User: What is the target, and where does the binder sit on it?

Target sequence: MSAALLDFPPAGPSARDLMERALDPHILLGMPHLNGNGLSETWLMKELGHRHWLMLACHLGLDNADFRTADGEEAYAAICATSLTDARFDVVQANDILTIHSRLSAVSRTRTSTRHELSVHGRSVGVVELISTFVHRTIKDNNHSIARVTLRAPQGQRFQPSRLAQNAADIRNGRLGTHFGFPVLANKALRTFRFDPSASQEFNGAGLFYFAEYQALADRALEDWFPRKGPVVRKDVFFLGNIEQNERVFFDLLDFSEEQKTVHGQLRRENGKVIAKIFGTWKSLC

Starting binder: MSEEDKKIEKLAEEMLEIFKKHFPSASEKEQKKFLKEARESLELQRDGINDNKDSDLDDLLDLFPDIDSKSKDKIFKEQKELLK

Reply: The target is given as bacterial DNA gyrase, possibly a single domain of it. The site is an arginine-rich surface of loops, strands and a helix, and the design facing it is an 84-residue helical minibinder. Everything said here about binding is deduced from computed structures, with no measurement behind it.

At the start, the binder's helix 2 lies against target R109 and F159, and the following loop runs alongside F159. Acidic helix 3 faces target R111, R148, R172 and R175, while helix 4 reaches target N173 and R175. Every residue mentioned with a number above 100 is the target's, and the rest are the binder's. Each candidate is compared with the reference, the best design so far.

User: What does E40T/S55K/D59E do?

Reply: It is predicted to be strongly deleterious, so the start remains the reference. T40 still touches R109 but cannot make the salt bridge of E40. K55 exchanges a hydrogen bond to R111 for contact with Q166 and a salt bridge to D170. The longer E59 keeps its bond to S108 and engages T110, but also leaves R111. Losing these arginine partners may outweigh the gains, though no single substitution can be blamed.

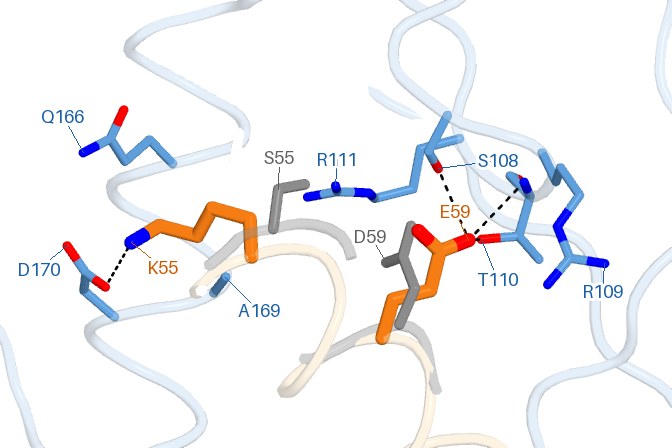
D59E and S55K near target S108, T110, R111 and D170, with old side chains gray, new ones orange and target residues blue. Only one of the repeated predictions is pictured each time, with dashes for its possible hydrogen bonds; the text follows the consensus of the predictions, so the two can differ.

User: How about L44Y/I49L/D73Q?

Reply: This candidate is predicted to be neutral and is not adopted. Y44 rests against R109 and F159 as leucine does. L49 keeps the backbone hydrogen bond to F159 while its side chain shifts to G156 and R158. Q73 adds hydrogen bonds to N173 and R175, but the salt bridge from D51 to R158 disappears, so gains and losses may cancel.

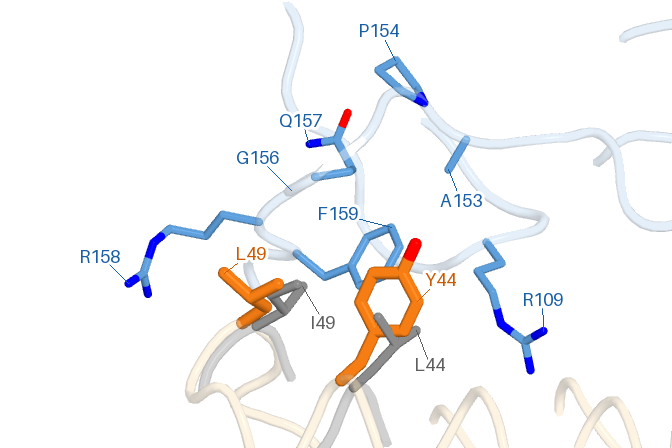
I49L and L44Y beside target R109, G156, R158 and F159.

User: And I49L/S55A/S69Q?

Reply: The modelled interaction gets stronger, and this becomes the reference. S69 has no steady partner, whereas the longer glutamine hydrogen-bonds to N173. L49 lies against G156 and retains its backbone bond to F159, and A55 holds R111 through its backbone. Elsewhere, N52 meets P161 and D59 meets T110, while L63 leaves R148. The added reach at 69 plausibly helps, but its effect is not isolated.

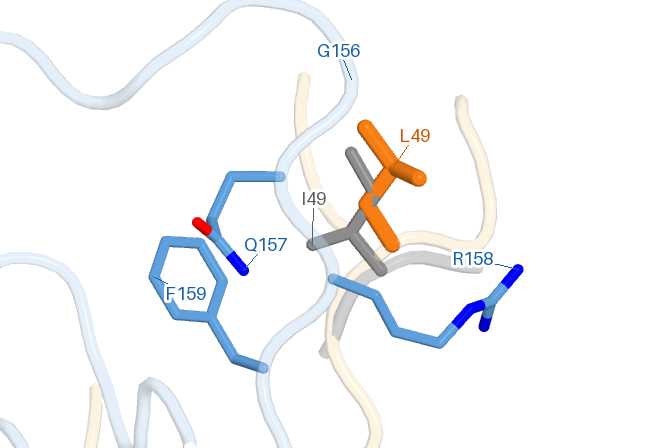
I49L beside target G156, Q157, R158 and F159.

User: What happens with D56Y/L63K?

Reply: The modelled interaction gets much weaker, and the pair is dropped. D56 only grazes R109, and tyrosine finds no lasting contact. L63 nestles against V149 and T150. Lysine there touches R148 and hydrogen-bonds to T150, but brings a positive charge close to R109. Repulsion at a spot suited to nonpolar packing is a likely cost.

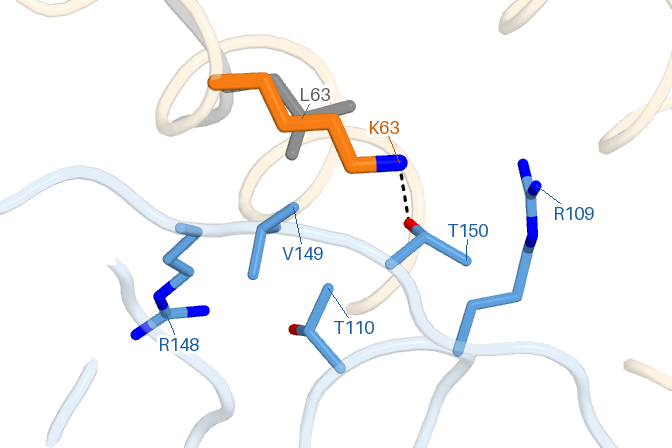
L63K among target R109, R148, V149 and T150.

User: What about E37R/Q69D?

Reply: It is predicted to be highly deleterious and is discarded. In the reference, E37 pairs with R109 and hydrogen-bonds to T150, while Q69 bonds to N173. The candidate cannot be placed reliably on the target, so its contacts are unknown. Reversing the charge beside R109 is a reasonable suspect, as is shortening the side chain that reaches N173.

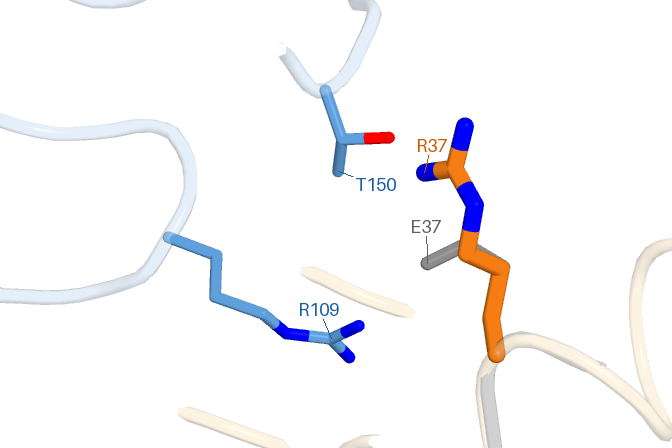
E37R laid onto the reference pose, near target R109 and T150.

User: How does D54S/F64H fare?

Reply: It is predicted to be beneficial, and both substitutions carry forward. Neither original residue has a steady target contact; afterwards S54 just brushes Q166, and H64 still has none. Elsewhere, N52 and D59 gain hydrogen bonds to the backbones of V107 and R109, respectively, while E37 loses its salt bridge. The substituted residues' own contacts do not explain the gain, which may be indirect.

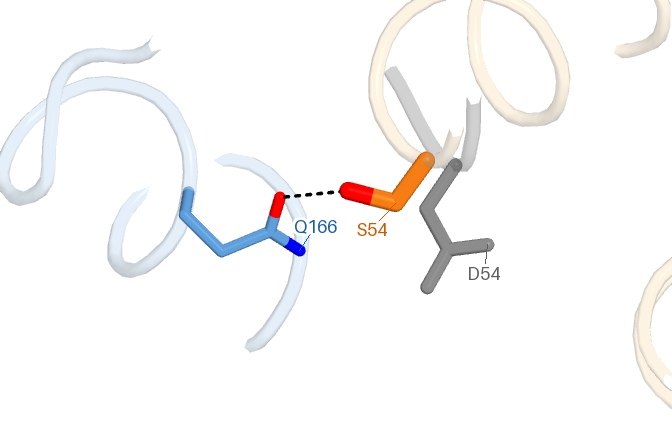
D54S beside target Q166.

User: What does L44Y/L63A give?

Reply: A weaker modelled interaction, so the reference stands. Y44 preserves the contacts with R109 and F159. L63 fits against T110, V149 and T150, whereas the small alanine only skims A147 and R148. The binder's loop also loses contacts through D51 and N52. Since L44Y also appears in a neutral candidate, lost packing at 63 seems the likelier cause.

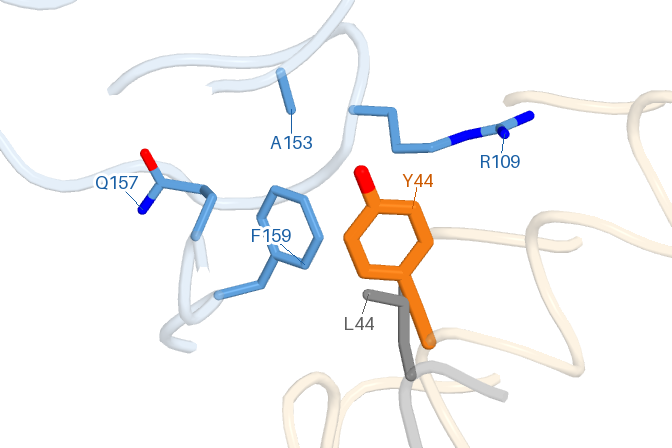
L44Y near target R109, A153, Q157 and F159.

User: And L44T/D59E/F76I?

Reply: This set is predicted to be strongly deleterious and is not kept. No trustworthy pose emerges, so only the old contacts offer clues. L44 covers R109 and F159, F76 lies against R175, and D59 hydrogen-bonds along S108 to T110 while pairing with R111. Smaller side chains may give up packing, and glutamate may be too long for that polar network despite having the same charge.

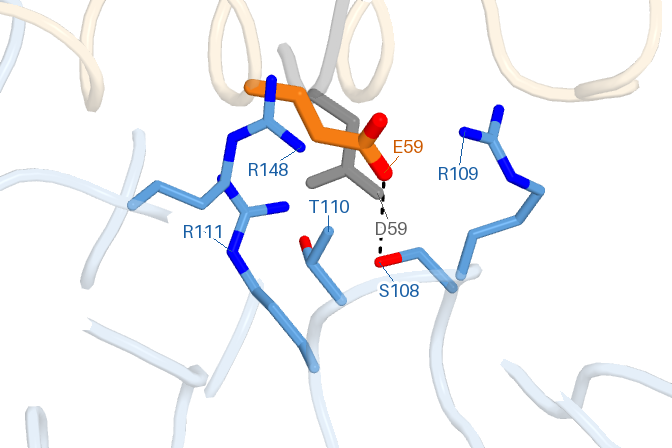
D59E beside target S108, R109, T110, R111 and R148.

User: What comes of D51F/N52Q/Q69L?

Reply: The modelled interaction weakens, leaving the reference unchanged. F51 touches R158 but lacks the aspartate's salt bridge to it and backbone bond to F159. Q52 keeps the bond to the backbone of V107. L69 contacts N173 without hydrogen bonding, and D59 loses its bonds to the target backbone. Trading polar pairings for simple packing may account for the decline.

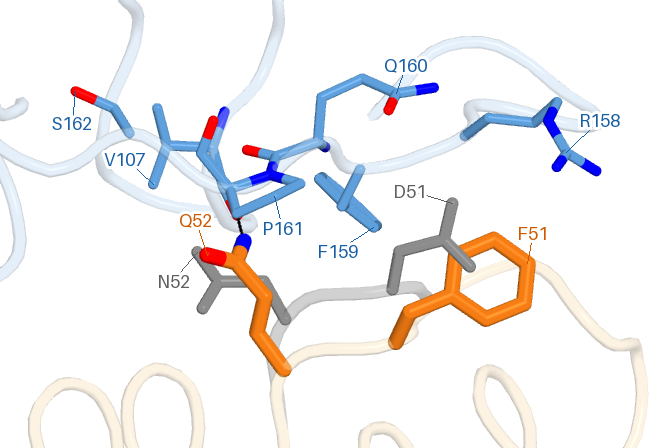
N52Q and D51F near target V107, R158, F159, Q160 and P161.

User: How about L49F/N52D/L63F?

Reply: It is predicted to be very deleterious and is set aside. F49 adds contact with Q157 and F63 with R148, but D52 loses the bond to V107. The bonds from D51 to the backbone of F159, and from D59 to those of R109 and T110, also vanish. The bulky rings may touch more of the target while displacing their neighbours.

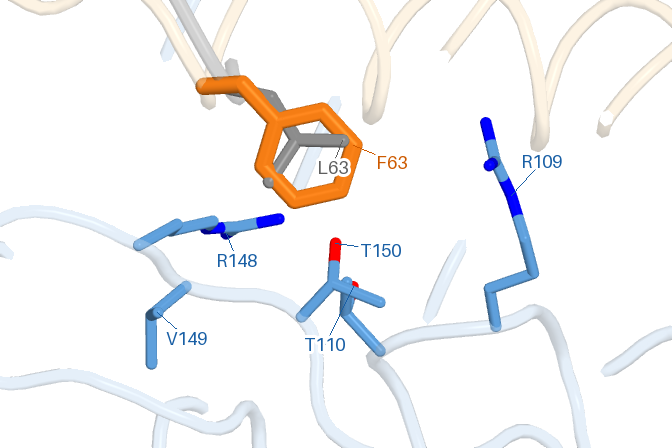
L63F among target T110, R148, V149 and T150.

User: What does L49G/N52L/A55L do?

Reply: The modelled interaction strengthens, making this the new reference. G49 gives up the contact with G156 and the backbone bond to F159, and barely reaches R158. Neither new leucine has a steady partner, so the bonds to V107 and R111 go, and D51 releases R158 and F159. Helix 2 gains, however: S41 hydrogen-bonds to R109, L44 reaches A153, and Q45 meets F159. The local losses do not explain the result, but a rearranged loop may let that helix settle better.

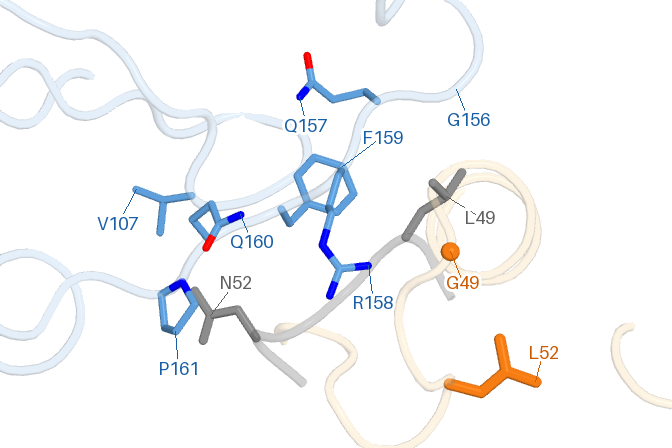
L49G and N52L near target V107, G156, R158, F159 and P161.

User: And D47S/N50A/Q69L?

Reply: This candidate is predicted to be deleterious and is not retained. Position 47 stays at the fringe near G156. N50 lies against F159 and hydrogen-bonds to its backbone, and alanine does neither. L69 again touches N173 without bonding to it. Removing these amides probably costs more than E37 recovers at R109 and T150.

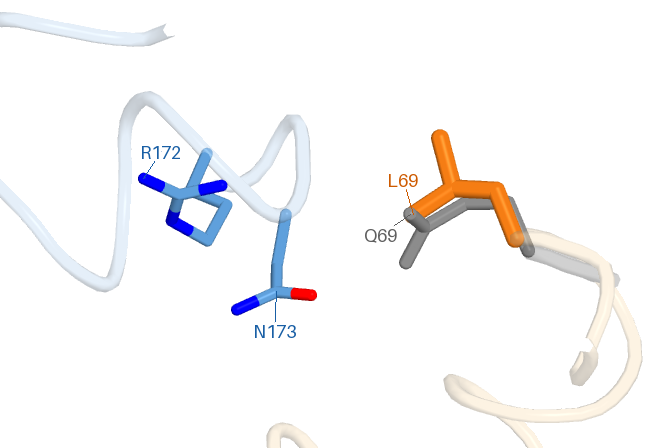
Q69L beside target R172 and N173.

User: What is the effect of L44Q/D47E/D62P?

Reply: The modelled interaction gets weaker, so none carries forward. Polar Q44 keeps R109 but loses the nonpolar A153 and F159, and E47 remains peripheral. P62 still touches R148 but forfeits the salt bridges to R148 and R172, while K72 loses its bond to N173. Lost packing and charge pairing could both matter, and proline may also distort helix 3.

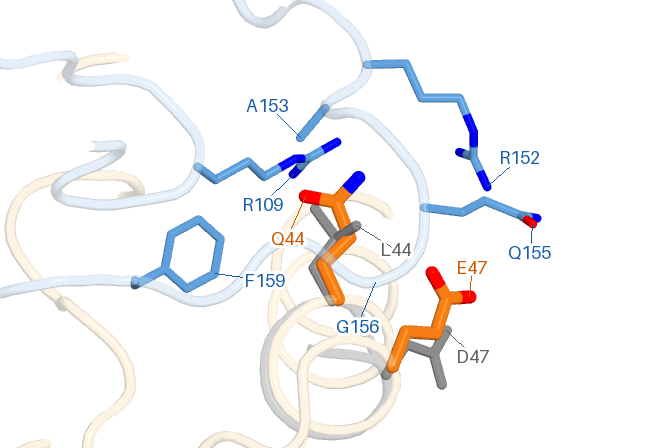
L44Q and D47E near target R109, A153, Q155, G156 and F159.

User: How does L44Y/N50D/D62E compare?

Reply: It is predicted to be deleterious, and the reference holds. Y44 leaves F159, reaching Q155 and bonding to the backbone of A153. D50 keeps the asparagine's hold on F159 and adds a salt bridge to R158. E62, though still acidic, no longer pairs with R148 or R172. This suggests that side-chain length matters at 62, although the shift at 44 may contribute.

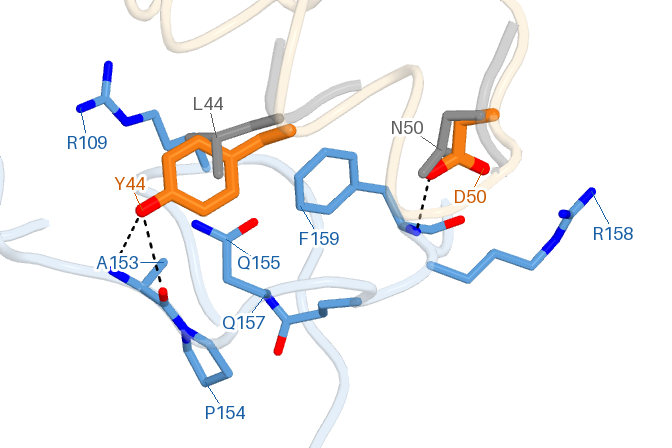
L44Y and N50D near target R109, A153, Q155, R158 and F159.

User: What about L44Y/N50S/K53P?

Reply: The modelled interaction becomes far weaker, and the candidate is dropped. Y44 keeps the leucine's partners, S50 touches F159 without bonding to its backbone, and position 53 has no steady contact before or after. Helix 2 loses the bonds from E37 and S41 to R109, along with the contact of Q45 with F159. A stiffer, less anchored loop might shift that helix, but the causes cannot be separated.

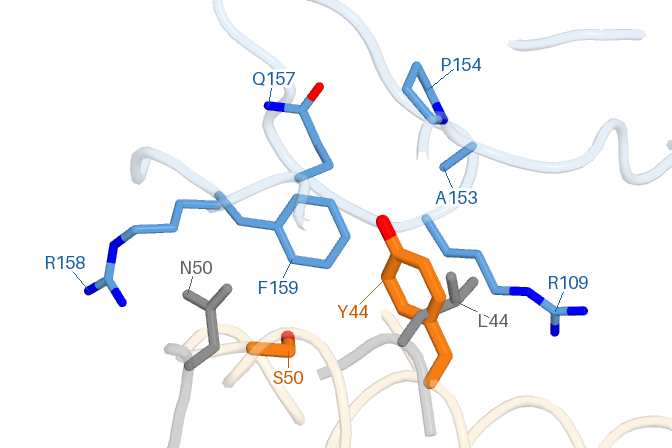
L44Y and N50S near target R109, A153, R158 and F159.

User: And E37S/D59W/D62Y?

Reply: It is predicted to be severely deleterious and is not adopted. In the reference, the backbone of E37 bonds to R109, D59 grips S108 to T110, and D62 bridges R148 and R172. The candidate's placement is too uncertain to read new contacts. Removing acids opposite an arginine-rich surface, and putting large rings in the place of compact aspartates, probably spoils both charge and shape matching.

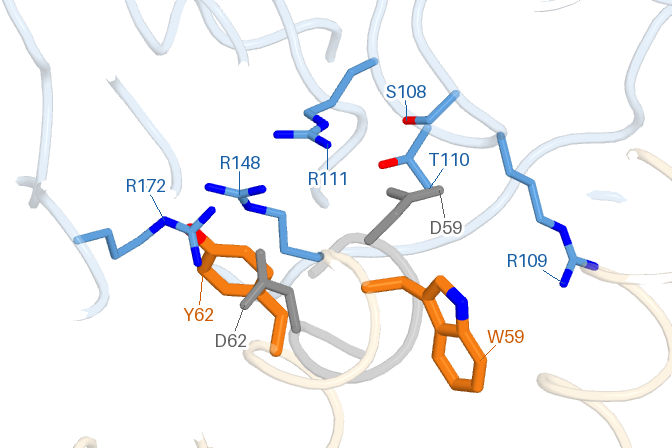
D62Y and D59W laid onto the reference pose, near target S108, T110, R111, R148 and R172.

User: Which design comes out best, and what does this target want?

Reply: The best design is: MSEEDKKIEKLAEEMLEIFKKHFPSASEKEQKKFLKEARESLELQRDGGNDLKSLDLDDLLDLHPDIDQKSKDKIFKEQKELLK

It carries I49G/N52L/D54S/S55L/F64H/S69Q relative to the start. Its modelled interaction is much stronger, and its interface is predicted with confidence.

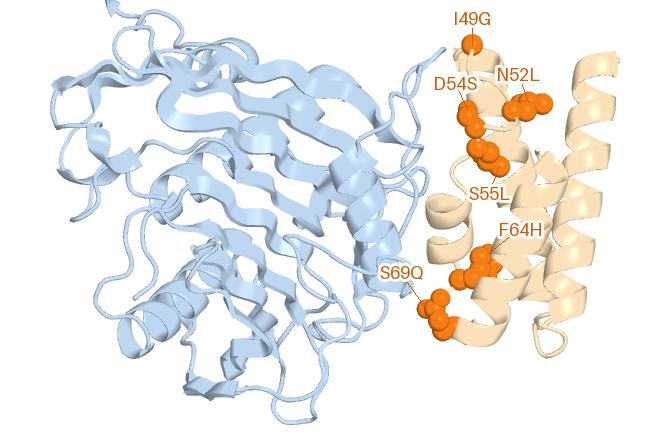
The whole final complex, with the target pale blue, the binder pale orange and side chains that differ from the start as orange spheres.

The predictions favor acids placed precisely against the target's arginines and backbone: E40 at R109, D56 at R111, D58 at R175, and especially the short aspartates D59 along S108 to T110 and D62 between R148 and R172. They favor leucine at 44, against R109, A153 and F159, and at 63, against R148 to T150, with F76 covering R175. Amides suit position 50, which bonds to the backbone of F159, and position 69, which reaches N173. Positions 49, 52 and 55 can give up direct contacts when helix 2 gains others.

Because the substitutions come in groups, the cautions are inferences. The predictions argue against positive charge near R109, longer or aromatic side chains at 59 and 62, proline at 62, a much smaller or bulkier residue at 63, and loss of hydrogen bonding at 50 or 69. At 44, threonine and glutamine appear only in candidates predicted to be deleterious, and tyrosine shows no advantage over leucine.